The target is the tellurite resistance protein TerB from Stackebrandtia endophytica, or possibly one domain of it: MLKGEADKAAELARSIEDAPWTESGALLTAVCGILAEERFEADESPAAIRVFVDEMLQNYADADPPLKPLMCEVAARVALGELQLLKGLDLNDLAIHQMAFMNKIVQDAELSPGEIDELLDDAMTLVEEL

The starting binder is a nanobody of 126 residues: QVQLQESGGGLVQAGGSLTLSCAVSGLTRFISAMGWFRQAPGKEREFVAAIRWKGGKTYYTDSVKGRFTISRDNAKNTVFLQMNSLKPEDTAVYYCAARLILSLGLLGLPEGYAYWGQGTQVTVSS

The site on the target is largely helical. It includes an acidic stretch from E37 to E44, a nonpolar group comprising A30, I34, A79, L126 and L130, a loop around G81, and two more acids, D122 and E129. Residues are numbered sequentially along each chain, without an antibody numbering scheme. Every structure and binding effect described here is a computed prediction, not a measurement. The starting design cannot be placed on the target with confidence.

## Trial 1: F30Y/Y115L

According to the prediction, the F30Y/Y115L variant binds the target worse than the starting design. One swap adds a hydroxyl to a ring in CDR1, and the other removes a ring and its hydroxyl from CDR3. Neither design has a reliable pose, so contacts cannot explain the loss. Both swaps are dropped.

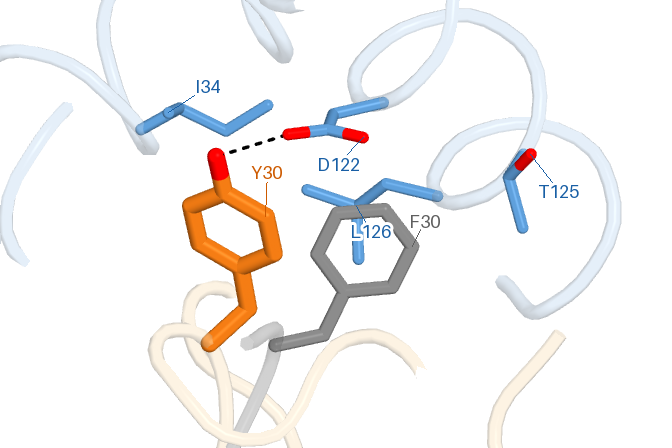
F30Y is shown near target I34, D122, T125 and L126, with the old side chain gray, the new one orange and target residues blue. Throughout, dashed lines are the polar contacts of just the one model drawn; the discussion ignores those that don't recur across predictions.

## Trial 2: R29Y/L100Y

In the R29Y/L100Y variant, predicted recognition of the target is poorer. Tyrosines replace a positive charge in CDR1 and an aliphatic side chain in CDR3. The binder's placement remains too uncertain to suggest a reason, and we keep the starting design.

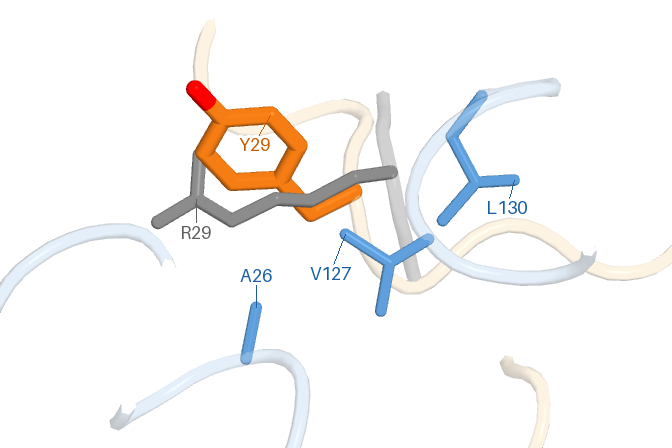
R29Y is shown with target A26, V127 and L130, the old binder laid onto the new pose.

## Trial 3: K54R/L104G

If we introduce K54R/L104G, we see much tighter predicted binding, and this becomes the best design so far. A credible pose now appears. In CDR2, R54 lies against target E37, E38 and E41, while G104 in CDR3 just brushes target G81.

Arginine's broad, positively charged tip can reach several carboxylates at once, and glycine may let CDR3 approach where leucine is too bulky. Both are plausible, but the swaps arrive together and we cannot divide the credit.

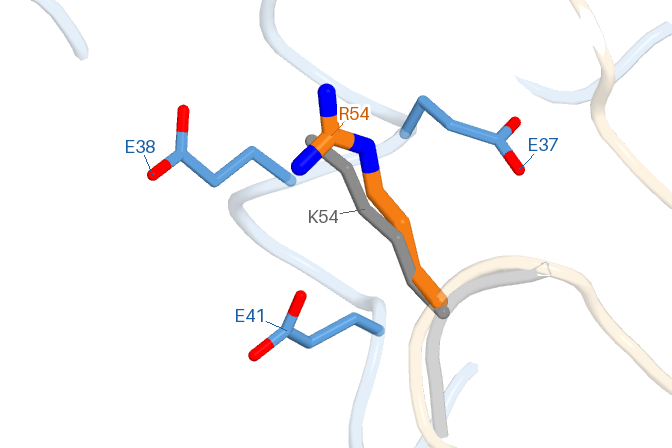
K54R is shown with target E37, E38 and E41.

## Trial 4: M34I/K57I

Basically, M34I/K57I pushes predicted binding upward, and both swaps are carried forward. Binder position 34, in CDR1, makes no lasting target contact with either side chain. In CDR2, K57 has none either, but I57 rests against target A42 and E44, which makes it the likelier contributor.

Elsewhere, binder S32 gains a hydrogen bond to target E37, R52 packs against E44, and R54 forms a salt bridge with E38. Binder Q1 loses a backbone hydrogen bond to E129, and R29 loses its packing against D122.

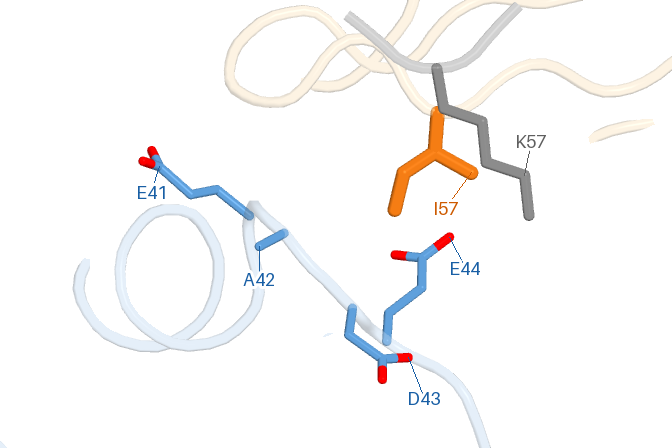
K57I is shown with target E41, A42, D43 and E44.

## Trial 5: R29L/R54N

The prediction has R29L/R54N binding far worse than the best design so far, and the pair is discarded. Before the swaps, binder R29 makes a salt bridge with target D122, and R54 makes them with E38 and E41. Afterward there is no dependable pose at all. Removing two positive charges that face acids probably costs the binder its anchoring, though their separate shares are unknown.

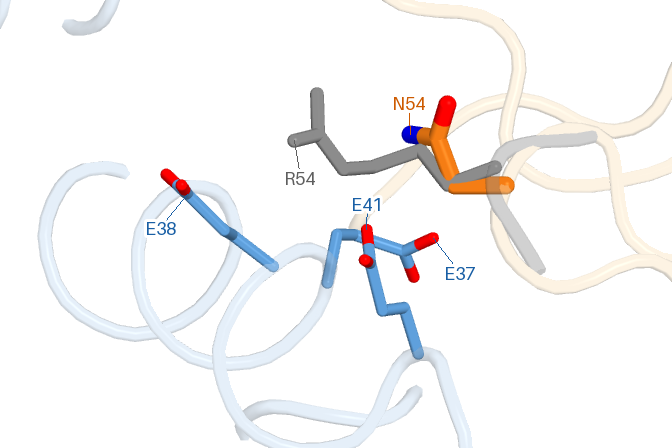
R54N is shown with target E37, E38 and E41, the variant laid onto the earlier design's pose.

## Trial 6: F30L

In the F30L variant, modelled recognition of the target is essentially intact. Leucine covers the same target residues as phenylalanine: D122, T125 and L126. Binder L27 also picks up contact with T125, and L102 with L126. This CDR1 position seems to need a nonpolar surface, but not necessarily a ring. With no clear gain, F30 stays.

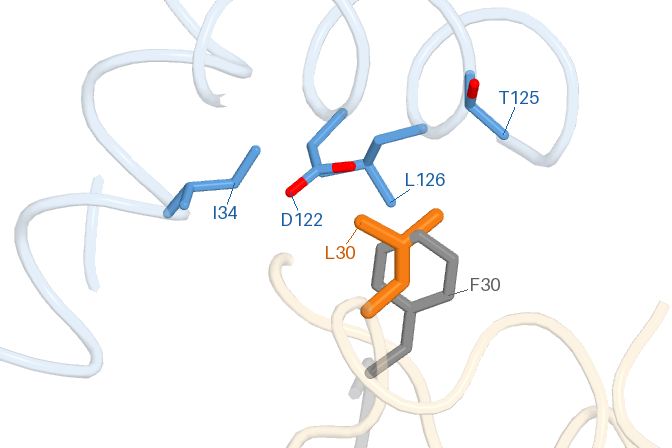
F30L is shown with target I34, D122, T125 and L126.

## Trial 7: Y115L

Introduce Y115L alone, and we see much looser predicted binding. Binder Y115 hydrogen-bonds to target E129, whereas the shorter, nonpolar leucine makes no lasting contact.

The changes spread: binder R52 and Y59 lose contacts with target E44, and I101 loses L126, while R99 gains a salt bridge with E44. The tyrosine may therefore help seat the whole binder as well as supplying one bond. We keep it.

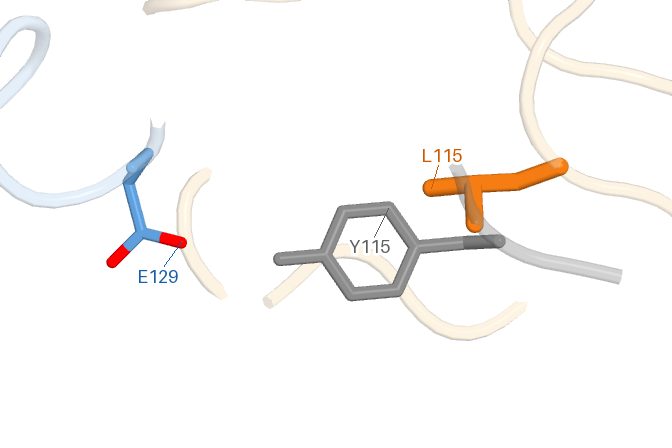
Y115L is shown with target E129.

## Trial 8: F30W/Y59N

F30W/Y59N moves computed binding downward, so neither swap is kept. Tryptophan retains the binder's packing on target D122, T125 and L126 and adds a hydrogen bond to E129. In CDR2, however, the shorter N59 loses the hydrogen bond that Y59 makes to target E44.

Binder R52, G55 and I57 gain contacts with E41, but R52 no longer packs against E44 and R54 loses both salt bridges. That rearrangement may outweigh the new bonds, and either swap could cause it.

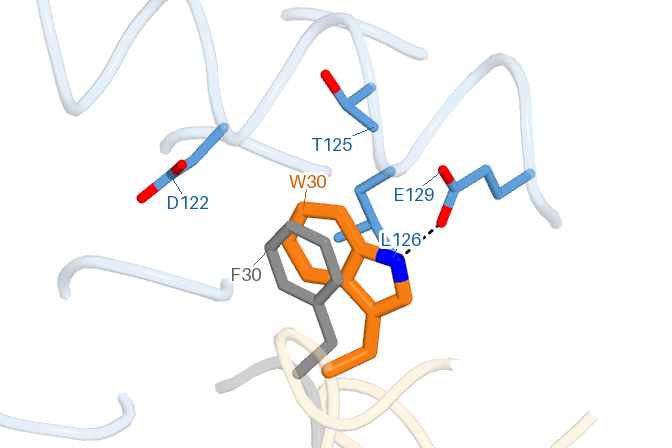
F30W is shown with target D122, T125, L126 and E129.

## Trial 9: R52D/Y115F

According to the prediction, the R52D/Y115F variant binds far worse, and it is set aside. Binder R52, in CDR2, forms salt bridges with target E37 and E44. Aspartate removes both and puts a negative charge close to E44, where repulsion is expected.

Meanwhile F115, lacking the hydroxyl, only grazes target E129. Binder S32 also loses its bond to E37, and L27 and R54 lose some packing. The charge reversal is an obvious suspect, but trial 7 shows that position 115 is sensitive too.

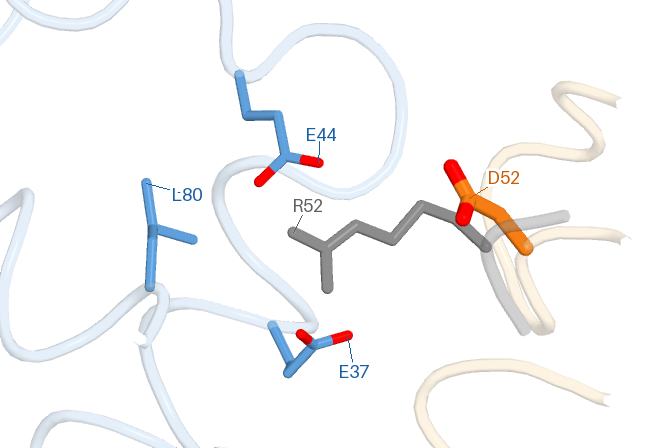
R52D is shown with target E37, E44 and L80.

## Trial 10: L102I

With L102I, predicted recognition of the target is about the same, and leucine stays. In CDR3, L102 sits against target T29, A30, G33, A79 and L130. Isoleucine gives up G33 and A79 but reaches L126. Binder R52 and G105 also gain hydrogen bonds to the backbone of target L80 and G81, respectively. This mostly nonpolar patch appears to accept either shape.

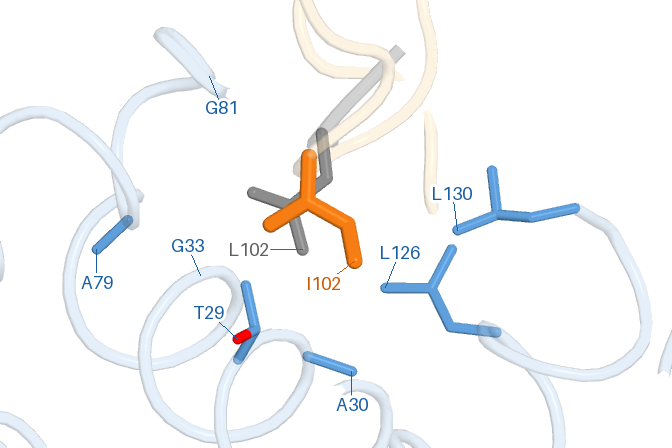
L102I is shown with target T29, A30, G33, A79, G81, L126 and L130.

## Trial 11: F30Y

If we introduce F30Y by itself, the model gives looser binding, so we retain F30. Tyrosine keeps the packing on target D122, T125 and L126 and even adds a hydrogen bond to D122. The contacts alone do not explain the loss. One possibility is that the hydroxyl and carboxylate give up more in bonds to water than they recover from each other.

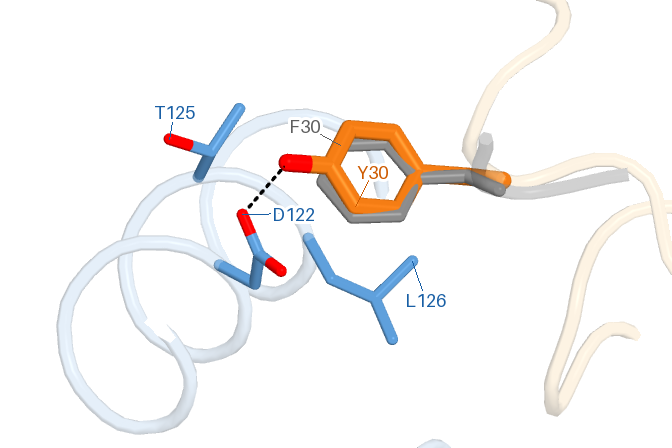
F30Y is shown with target D122, T125 and L126.

## Trial 12: S103G

Basically, S103G pushes predicted binding upward, giving a new best design so far. In CDR3, S103 only skims target L83, and glycine has no lasting contact of its own. Binder R52 gains a hydrogen bond to the backbone of target L80.

That bond also appears in trial 10 without a clear benefit, so it is unlikely to be the whole explanation. A second glycine beside G104 may let the loop settle with less strain.

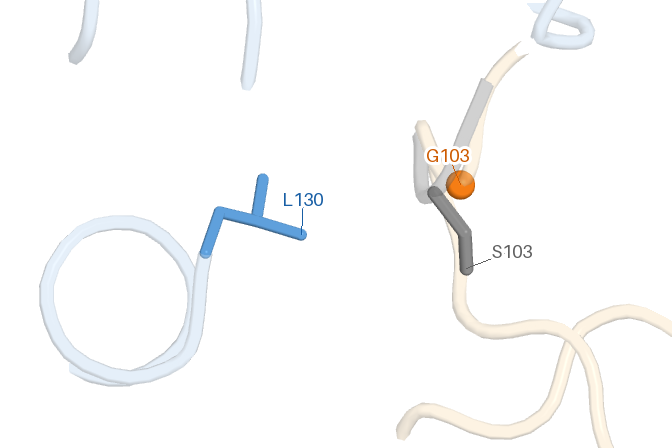
S103G is shown with target L130.

## Trial 13: L27G

The L27G variant is predicted to bind worse than the best design so far, and it is dropped. In CDR1, L27 lies against target E129, and glycine loses that contact. New packing of binder F30 on E129 and L106 on E82 apparently does not compensate. Unlike the serine in trial 12, this side chain seems to provide useful surface.

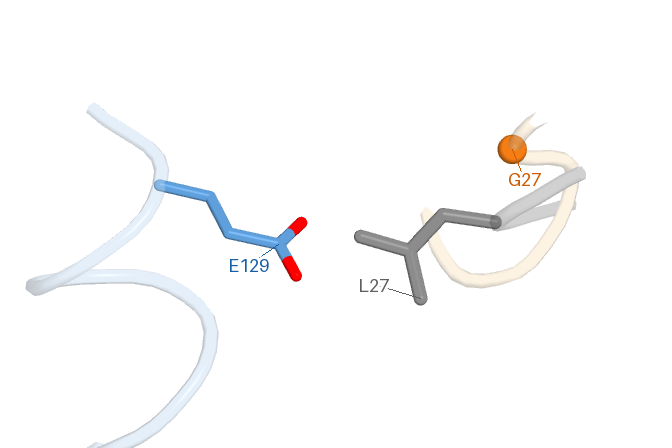
L27G is shown with target E129.

## Trial 14: S32K/I57Y

In the S32K/I57Y variant, computed recognition is poorer, and neither swap is kept. In CDR1, K32 replaces serine's hydrogen bond to target E37 with salt bridges to E37 and E44. Y57 touches A42, whereas I57 in the best design so far packs against D43 and E44.

Binder R52 loses its packing on E44 and its bond to L80, and Y59 loses its bond to E44. Lysine may compete for acids that are already engaged, or the larger ring may displace CDR2.

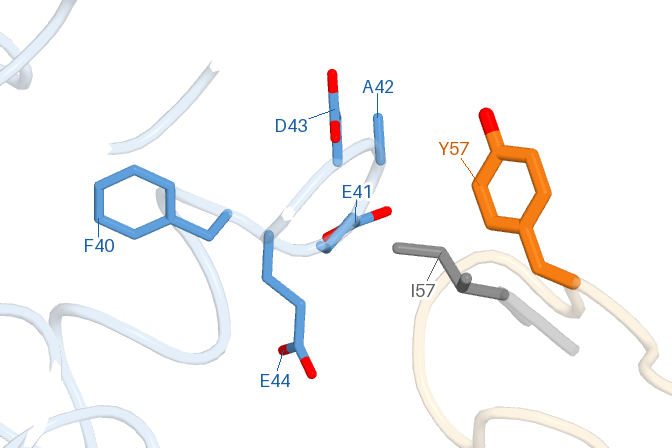
I57Y is shown with target F40, E41, A42, D43 and E44.

## Trial 15: I57K

If we restore the original lysine with I57K, we see looser predicted binding, so isoleucine stays. K57 makes no lasting contact, despite the nearby target acids D43 and E44 that I57 covers. Binder R52 loses its bond to L80, and R54 loses its packing on E38 and salt bridge with E41.

This single reversal supports a real contribution from K57I in trial 4. A compact nonpolar side chain may steady CDR2 better than a flexible charged one.

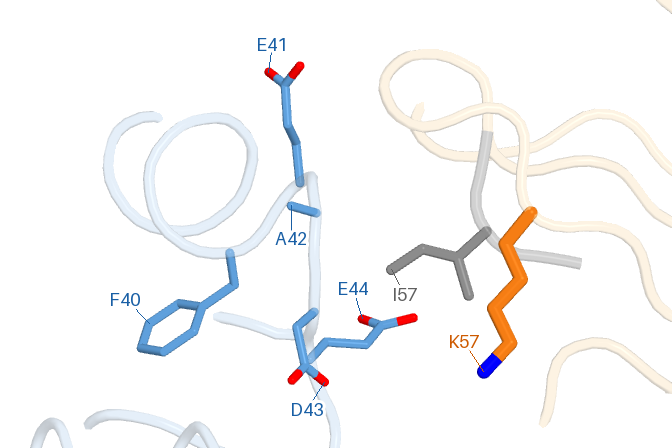
I57K is shown with target F40, E41, A42, D43 and E44.

## Trial 16: R54K/I101L

R54K/I101L sends modelled binding downward, and both swaps are discarded. Lysine keeps the salt bridge to target E38 but loses the one to E41, along with the packing on E37. In CDR3, L101 still touches target I34, E37 and L126, but no longer G33.

Binder S32 loses its bond to E37, and L102 also loses G33. Each swap preserves chemical class while changing shape, and either could account for the poorer fit.

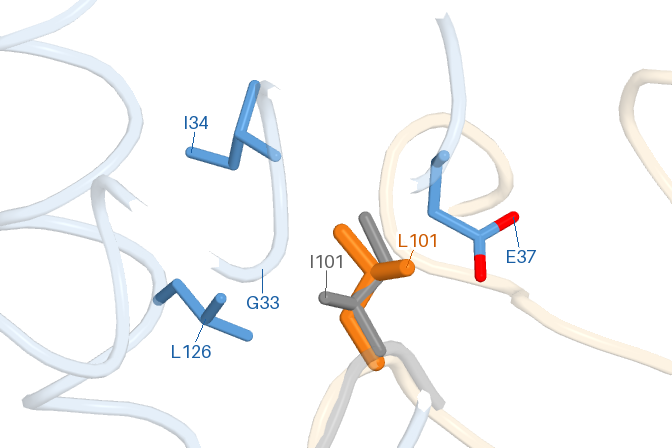
I101L is shown with target G33, I34, E37 and L126.

## Trial 17: Y59R

According to the prediction, the Y59R variant binds worse, so Y59 remains. Arginine turns the hydrogen bond with target E44 into a salt bridge, but binder R52 loses its packing on E44 and its bond to the L80 backbone. Two arginines may crowd each other at one acid, where a neutral tyrosine leaves R52 undisturbed.

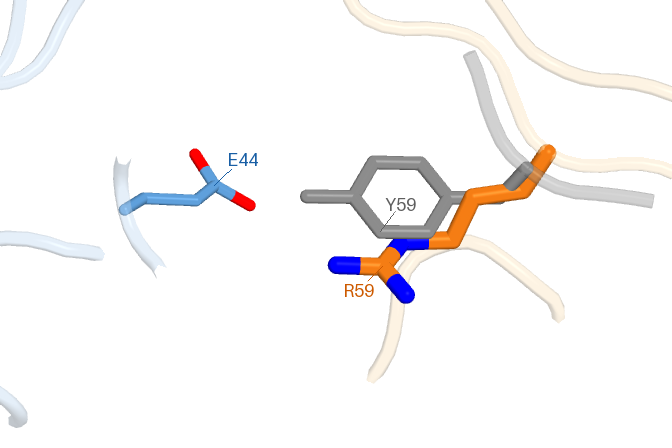
Y59R is shown with target E44.

## Trial 18: I57T

In the I57T variant, predicted recognition of the target is poorer, and the swap is not kept. Threonine is branched like isoleucine but smaller and polar. It leaves target D43 and E44 to pack against and hydrogen-bond with E41, and the pose shifts.

Binder R52 gains a salt bridge with E41 but loses its E44 packing and L80 bond. R54 loses its packing on E37, while R29 gains T125. The new polar contacts seem to favor a less satisfactory arrangement overall.

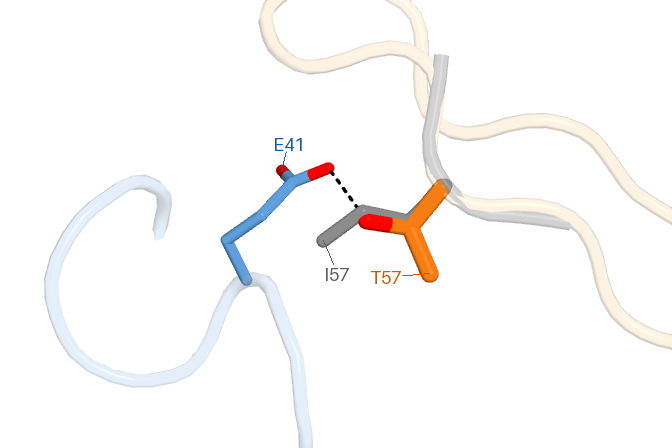
I57T is shown with target E41, the old binder laid onto the new pose.

## The resulting design

The best design overall comes from trial 12 and carries M34I/K54R/K57I/S103G/L104G. It has a confidently modelled interface and is predicted to bind far better than the start.

Its sequence is: QVQLQESGGGLVQAGGSLTLSCAVSGLTRFISAIGWFRQAPGKEREFVAAIRWRGGITYYTDSVKGRFTISRDNAKNTVFLQMNSLKPEDTAVYYCAARLILGGGLLGLPEGYAYWGQGTQVTVSS

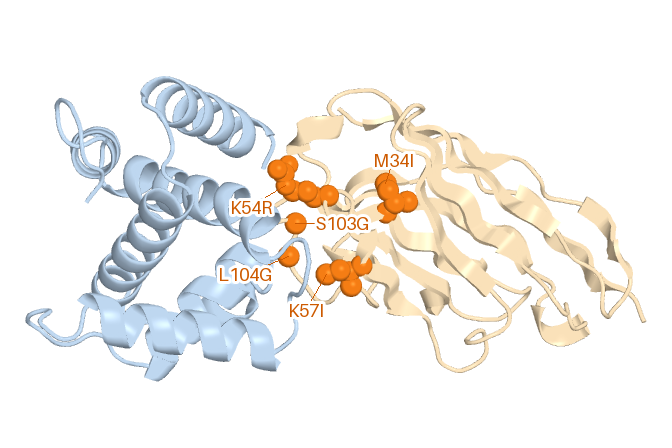
The final complex is shown with the target pale blue, the binder pale orange and the side chains that differ from the start as orange spheres.

## What this target wants from a binder

The predictions favor arginines placed against the target's acids: binder R52 against E37 and E44, R54 against E38 and E41, and R29 against D122. These positions are only ever changed alongside others, so their individual worth is uncertain. Around them, the favored residues are uncharged: S32 and Y59 as hydrogen-bond donors to target E37 and E44, and I57 resting on D43 and E44.

Nonpolar side chains carry most of the remaining interface. Binder L27 covers target E129, phenylalanine or leucine at 30 covers D122, T125 and L126, and I101 with leucine or isoleucine at 102 fills the patch around target A30, I34, L126 and L130. Glycines at binder 103 to 105 appear to suit a close approach, with G104 and G105 bonding backbone to backbone with target G81. Tyrosine is favored at binder 115, although its bond to E129 is not among the final design's contacts.

The predictions argue against a negative charge facing target E44, extra positive charge crowding binder R52, a polar side chain at 57, tyrosine at 30, and trimming L27 or Y115. Above all, they favor preserving the existing network of contacts, since several variants gain a hydrogen bond or salt bridge and are still predicted to bind worse.